Engineer: What is the target, and where does the binder sit on it?

Analyst: It is bacterial gas vesicle protein K, or possibly one domain of it. The binder, a nanobody, lies against a helical surface where hydrophobic side chains are bordered by charged ones, many of them acidic. All structures and outcomes here are computed, and none is measured.

Engineer: The target sequence is: MQRAARPPRWNADPEEVRRAVLKLVLTLVELIRQLLERQAIRRMEAGTLTDDETESVGLALMRLHETIQDLARDFDISPDELNLDLGPAGKLM

The starting nanobody is: QVQLQESGGGLVQAGGSLRLSCAASGSIFRGGFWTWYRQAPGKQREWVATMTYTGTIYYASSVEGRFTLSRDNAKNTVYLQMNSLKPEDTAVYYCNLARFSKAYWGQGTQVTVSS

Structure prediction before any mutation:
Amino acid sequence: MQRAARPPRWNADPEEVRRAVLKLVLTLVELIRQLLERQAIRRMEAGTLTDDETESVGLALMRLHETIQDLARDFDISPDELNLDLGPAGKLM
Amino acid sequence: QVQLQESGGGLVQAGGSLRLSCAASGSIFRGGFWTWYRQAPGKQREWVATMTYTGTIYYASSVEGRFTLSRDNAKNTVYLQMNSLKPEDTAVYYCNLARFSKAYWGQGTQVTVSS
Repeated sequence: MQRAARPPRWNADPEEVRRAVLKLVLTLVELIRQLLERQAIRRMEAGTLTDDETESVGLALMRLHETIQDLARDFDISPDELNLDLGPAGKLM
Repeated sequence: QVQLQESGGGLVQAGGSLRLSCAASGSIFRGGFWTWYRQAPGKQREWVATMTYTGTIYYASSVEGRFTLSRDNAKNTVYLQMNSLKPEDTAVYYCNLARFSKAYWGQGTQVTVSS
């Protein structure tokens, strides 16, 4: 039997908890951005986007990315910490 | 104001290679949504390749494995390396950049692949 000196369930520094929650939220938003990006690419290859739609989608995705980067920087979260593997979820798009 | 200047088009024999360039005016390049399109006479414009602002690259299935998109951030320039060219690659190639709430288009460069 191993009775580790494991801390209580609520041993996290409040600042560490805040950073972890923000990282989770930004990771989810980055996932949504990646799914939208894959959908946009599929539409571009299929030729079902007009010039205006292509412009709008590209600009929207770029602005979302910049916002995610700005927020991550504000909370000292490296952009590399937000990487996600889209695996099967990417195929559903 | 951003302006795009395309270059590198020309006449080449089938199986040959060309390298297209698309240079953006301006000093800042945080990235952008860089897309190459092409349009052959009498046909609709066709999507060729896109590099996103994160550097992820997507290719149309008709060119994957033969074309390579790359970027030189110091020169604000995107390159399309076209290898193993076929007559069906003959078209005017256009560069598009989406950045700063605007999309910019170049005037196009002709690529002609003979026989």

Numbering runs sequentially along each chain, with no antibody scheme. What holds them together at the start?

Analyst: In CDR1, the binder's F33 rests on the target's I41 and G58. CDR2 meets the target's R33, E37, I41, L61, M62 and H65, while CDR3 covers its E55, L59 and M62. The framework takes part too: W47 lies across the target's I41, M44 and E45, and R45 forms a salt bridge with its D51. Each mutant is made from the template, the best design so far, and compared with it.

Engineer: How does K102G, in CDR3, look for binding?

Analyst: Unremarkable, with predicted binding about the same. The lysine only grazes the target's E55 and L59. Glycine offers E55 a backbone hydrogen bond and the binder's F100 gains the target's L59, but the binder's T52 loses the target's E37. Gains and losses may cancel, and the template stays.

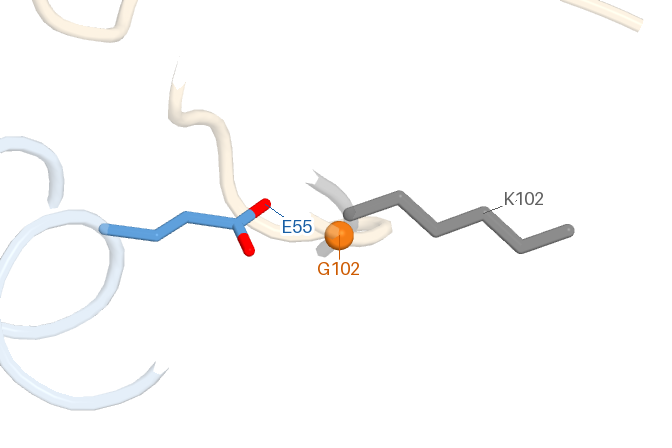
K102G near the target's E55, with the old binder overlaid on the new pose, the old side chain gray, the new residue orange and target residues blue. In every panel, a dashed line is a polar contact in that particular model; only those that persist from model to model count as bonds in the text.

Engineer: Would Y58W, in CDR2, be considered an affinity-maturing change?

Analyst: No, it is predicted to erode affinity. The tyrosine lies against the target's E37 and I41, whereas the tryptophan mutant has no reliable pose. The larger ring may fit poorly, though no contacts confirm that.

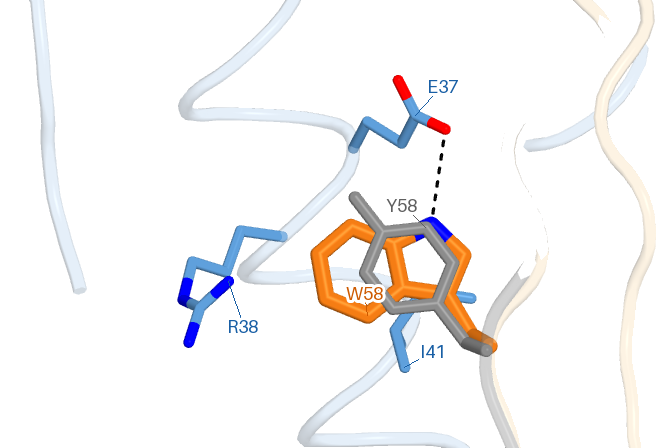
Y58W with the target's E37, R38 and I41.

Engineer: Does the T52K mutant, also in CDR2, represent an improvement in binding?

Analyst: No, a predicted regression. Threonine sits against the target's E37 and hydrogen-bonds to it. Lysine might seem a natural partner for glutamate, but the mutant's placement is uncertain. Perhaps this spot needs a compact side chain.

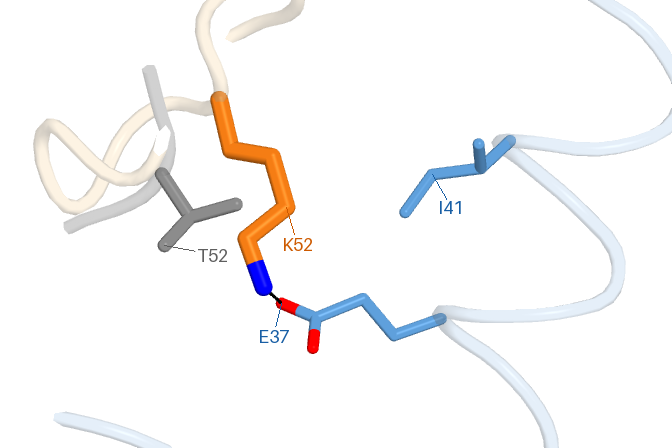
T52K with the target's E37 and I41.

Engineer: Would R99G, in CDR3, likely compromise the binder's hold?

Analyst: Unlikely; the predicted hold tightens greatly, and this becomes the template. The arginine leans on the target's M62. With it gone, the backbones of the binder's G99, F100 and S101 hydrogen-bond to the target's E55. Glycine's flexibility plausibly lets the loop wrap around that carboxylate, although the binder's A103 eases away from it. In CDR2, Y53 takes over from T52 in hydrogen-bonding to the target's E37.

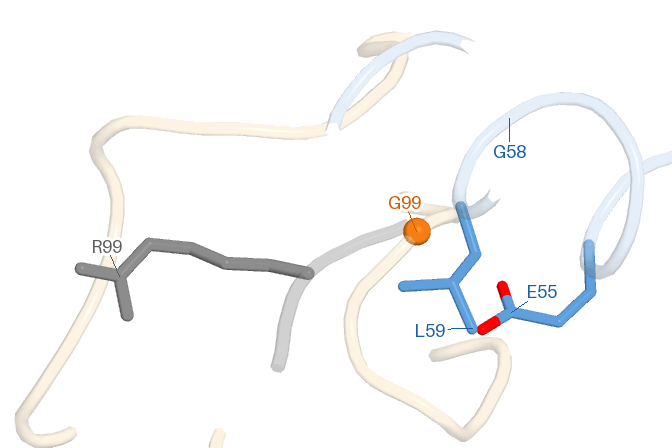
R99G with the target's E55, G58 and L59, the old binder overlaid on the new pose.

Engineer: What's the verdict on A103R, further along CDR3?

Analyst: Unfavourable, with much weaker predicted binding. Alanine only brushes the target's E55. Arginine presses against it, but the binder's G99 and F100 lose their backbone bonds there, and its Y53 loses the bond to the target's E37. The long side chain seems to disturb the loop, despite its complementary charge.

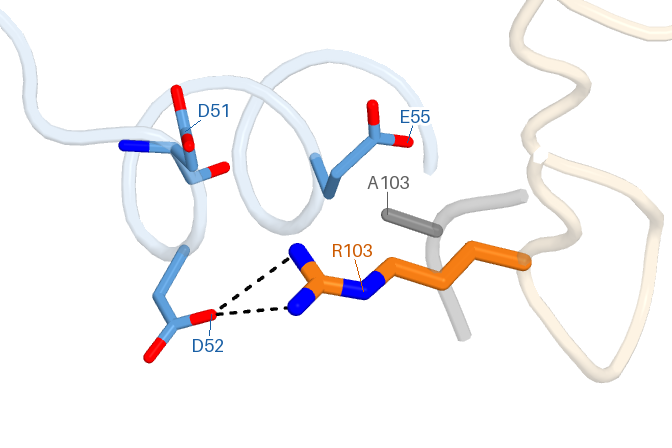
A103R with the target's D51, D52 and E55.

Engineer: How does Y58K look for binding?

Analyst: Poor; predicted binding deteriorates sharply. In this template the tyrosine hydrogen-bonds to the target's E37 as well as covering E37 and I41. Lysine yields no dependable pose. Together with the tryptophan result, this suggests the site suits tyrosine's particular combination of flat ring and hydroxyl.

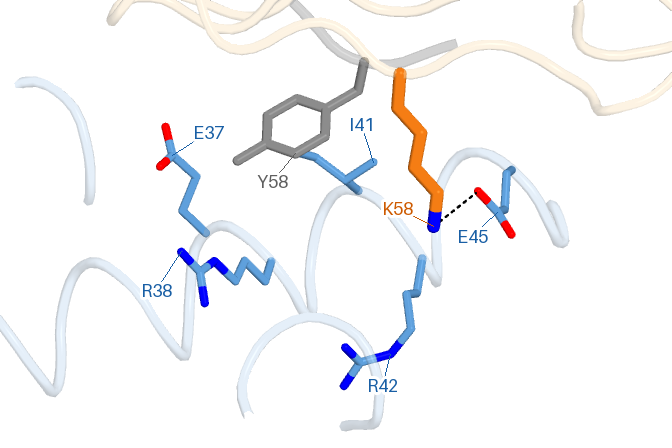
Y58K with the target's E37, R38, I41, R42 and E45.

Engineer: Would T56N, in CDR2, count as affinity-maturing?

Analyst: No, predicted affinity stays about flat, so it isn't kept. Threonine hardly reaches the target's E37, while asparagine hydrogen-bonds to it. A bond at the edge of an interface may do little more than replace one to water.

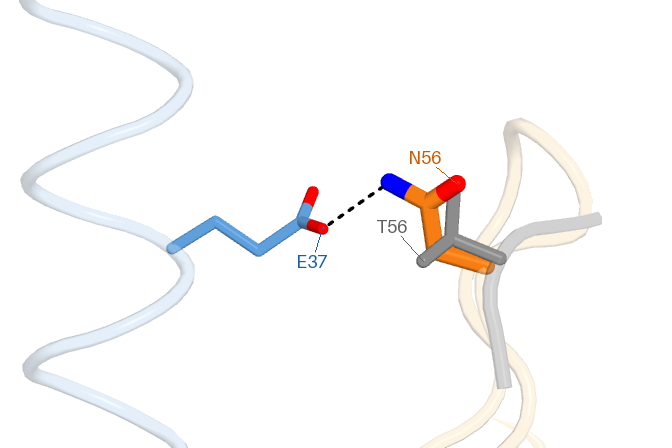
T56N with the target's E37.

Engineer: Does the K102L mutant represent an improvement?

Analyst: No; binding is predicted to be neither clearly better nor worse, and the template stands. The lysine's backbone now bonds to the target's E55, whereas leucine makes no lasting contact. With glycine also neutral earlier, this side chain appears to matter little.

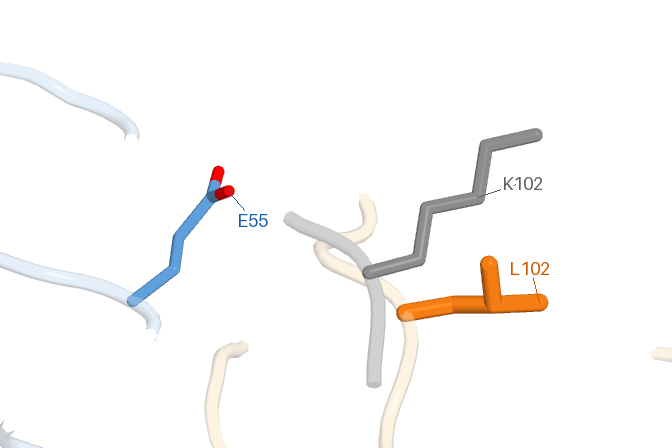
K102L with the target's E55.

Engineer: Would T54N, in CDR2, likely compromise the hold?

Analyst: Yes, the predicted hold weakens badly. Threonine rests on the target's H65, while asparagine merely skims H65 and R33. The binder's W105 picks up the target's D51, but its S61 loses a hydrogen bond to the target's E45, and its G99 and F100 lose theirs to E55. Such distant changes suggest that the whole binder shifts.

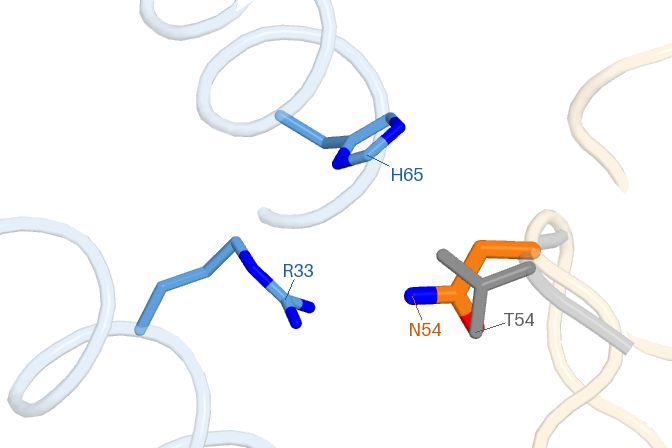
T54N with the target's R33 and H65.

Engineer: What's the verdict on T54I?

Analyst: Unfavourable, with weaker predicted binding, though less so than with asparagine. Isoleucine keeps the contact with the target's H65, so the contacts don't explain the drop. Threonine's small, branched, partly polar side chain may suit this spot better than either replacement.

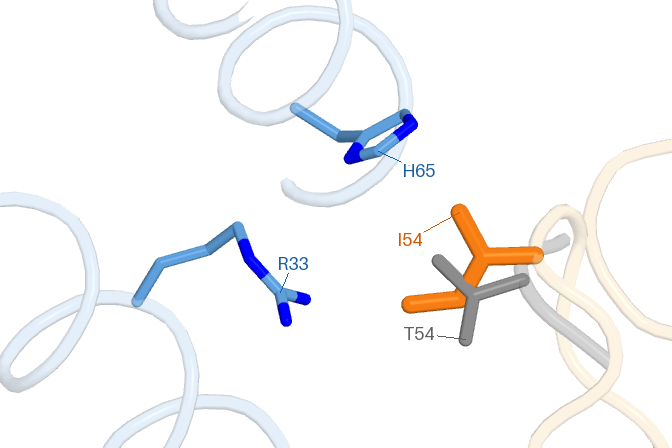
T54I with the target's R33 and H65.

Engineer: How does S101Y, in CDR3, look for binding?

Analyst: Poor; binding is predicted to fall steeply. Tyrosine keeps serine's backbone bond to the target's E55, but the binder's G99 and F100 lose theirs, and its Y53 no longer bonds to the target's E37. The ring may be too bulky for the loop's shape.

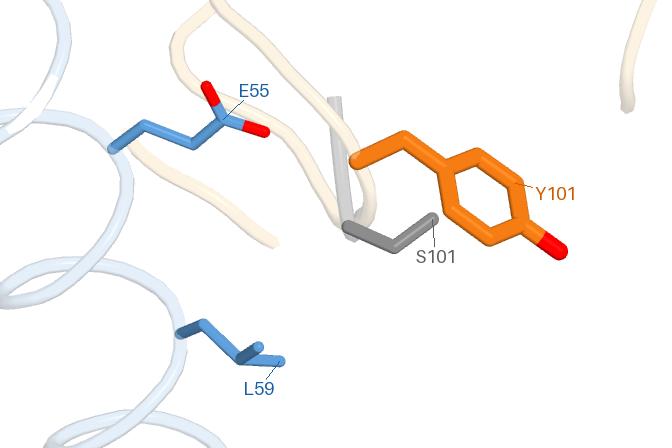
S101Y with the target's E55 and L59.

Engineer: Would S101F be an affinity-maturing change?

Analyst: No, it severely erodes predicted affinity. Phenylalanine scarcely meets the target's E55, and the backbone bonds from binder positions 99, 100 and 101 all vanish. Both aromatics disrupt the loop, which points to bulk rather than tyrosine's hydroxyl.

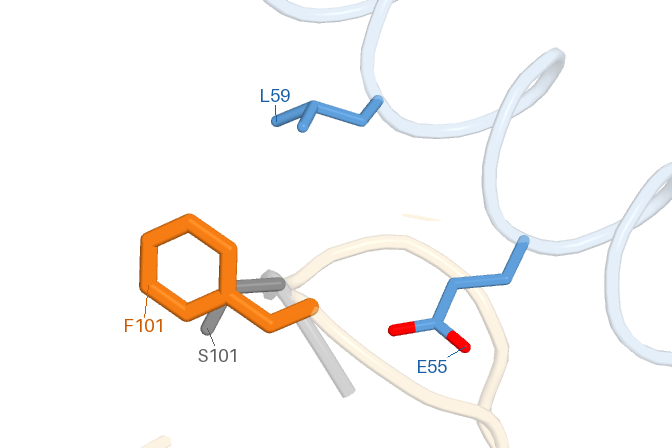
S101F with the target's E55 and L59.

Engineer: Does the Y53G mutant, in CDR2, represent an improvement?

Analyst: No, a large predicted regression. Tyrosine hydrogen-bonds to the target's R33 and E37 and lies against L61, M62 and H65; glycine holds none of these. In CDR3, F100 gains the target's R63 and A103 its E55, but the backbone bonds from positions 99 to 101 go. Removing this side chain seems to unsettle both loops.

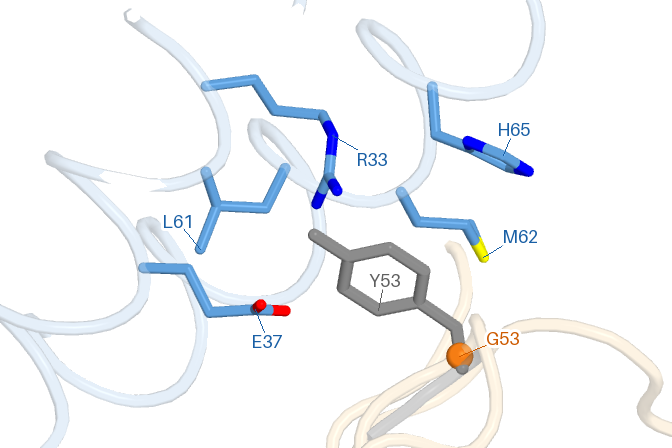
Y53G with the target's R33, E37, L61, M62 and H65.

Engineer: Would T52H likely compromise the hold?

Analyst: Yes, the predictions have it seriously compromised. Threonine still nestles against the target's E37, while the histidine mutant cannot be placed with confidence. As with lysine, too little room is a plausible cause.

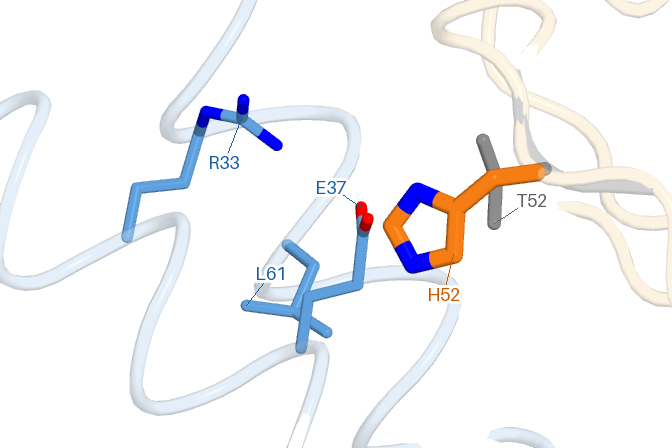
T52H overlaid on the earlier design's pose, with the target's R33, E37 and L61.

Engineer: What's the verdict on Y53D?

Analyst: Favourable: predicted binding improves, and this is the new template. The contacts don't account for it. Aspartate keeps the target's M62 but gives up tyrosine's hydrogen bonds and its contacts with L61 and H65. It also puts a negative charge near the target's E37, which would normally repel. Given the glycine result, the gain is unlikely to come simply from removing bulk.

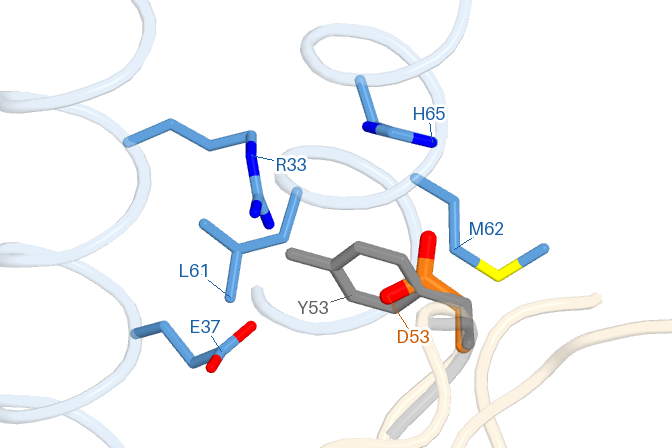
Y53D with the target's R33, E37, L61, M62 and H65.

Engineer: How does T52N look for binding?

Analyst: Poor; predicted binding declines. Asparagine stays against the target's E37 and adds a hydrogen bond, while the binder's D53 leaves that like charge and bonds to the target's H65. However, the binder's F33 trades the target's G58 for E37, and its Y58 loses the target's R38. Every replacement tried here is larger than threonine, so fit may outweigh the added bonds.

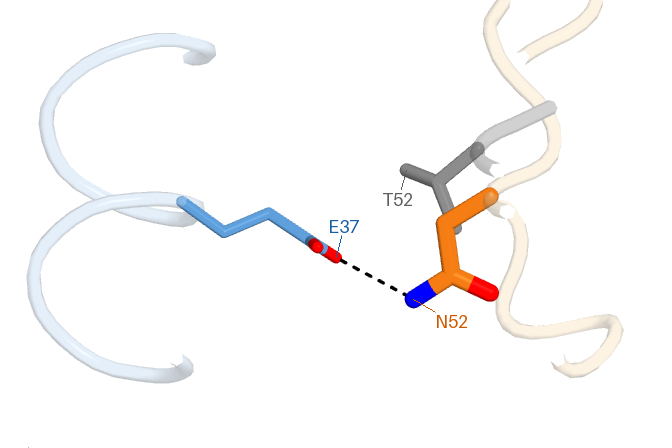
T52N with the target's E37.

Engineer: Would D53T be considered affinity-maturing?

Analyst: No, predicted affinity drops a long way. Threonine keeps the target's M62 and removes the like-charge pairing with E37, while the binder's G99 loses its bond to the target's E55. Relieving an apparent repulsion is no guarantee of a gain, and why aspartate is preferred remains unclear.

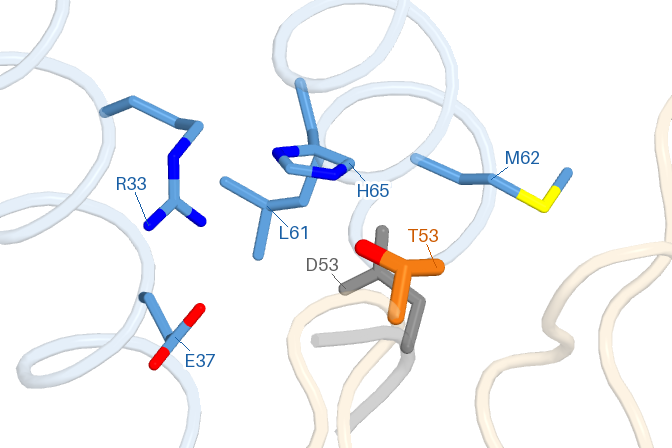
D53T with the target's R33, E37, L61, M62 and H65.

Engineer: Does the A98V mutant, in CDR3, represent an improvement?

Analyst: Yes, a predicted improvement, and it is kept. Alanine touches the target's E55; valine also reaches G58, probably filling space that a glycine leaves open on the helix. The binder's G99 loses its backbone bond to E55, but A103 gains one. The binder's F100 also settles on the target's R63, and R30 in CDR1 forms a salt bridge with its E66.

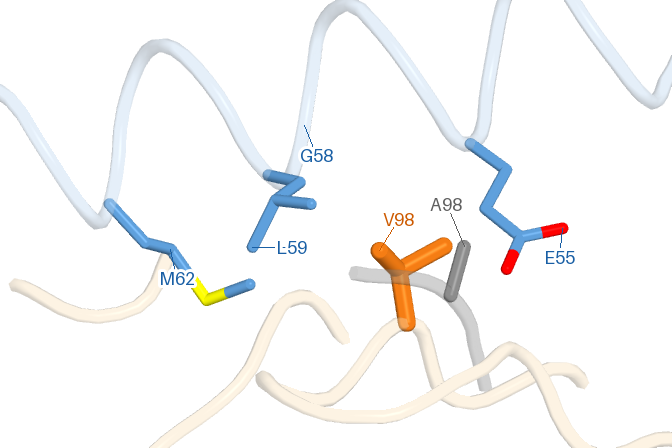
A98V with the target's E55, G58, L59 and M62.

Engineer: Which design is best overall?

Analyst: The one carrying R99G, Y53D and A98V. It has a confidently modelled interface and far better predicted binding than the start. Its sequence is: QVQLQESGGGLVQAGGSLRLSCAASGSIFRGGFWTWYRQAPGKQREWVATMTDTGTIYYASSVEGRFTLSRDNAKNTVYLQMNSLKPEDTAVYYCNLVGFSKAYWGQGTQVTVSS

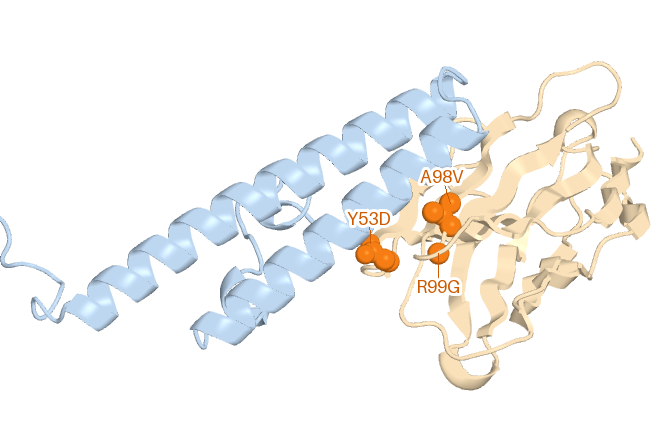
The final complex, with the target pale blue, the binder pale orange and the side chains that differ from the start as orange spheres.

Engineer: So what does this target want from a binder?

Analyst: The predictions favor a CDR3 that brings its backbone up to the target's E55, with glycine at binder position 99, small residues at 101 and 103, and valine at 98 over the target's G58. In CDR2 they favor threonine at 52 against the target's E37, threonine at 54 against H65, and tyrosine at 58 across E37, R38 and I41. Aspartate is the best residue tried at 53, for reasons the contacts leave open. Positions 56 and 102 tolerate the substitutions tried.

The modelled interface also rests on positions never varied. The binder's W47 and T50 cover the target's I41, its F33 and F100 cover M62, and its S61 bonds to E45. The binder's R45 and R30 pair with the target's D51 and E66.

The predictions argue against larger side chains at binder positions 52 and 54, aromatics at 101, glycine or threonine at 53, and replacing Y58. They also discourage adding positive charge just because a glutamate is near: lysine at 52 or 58 and arginine at 103 all weaken predicted binding.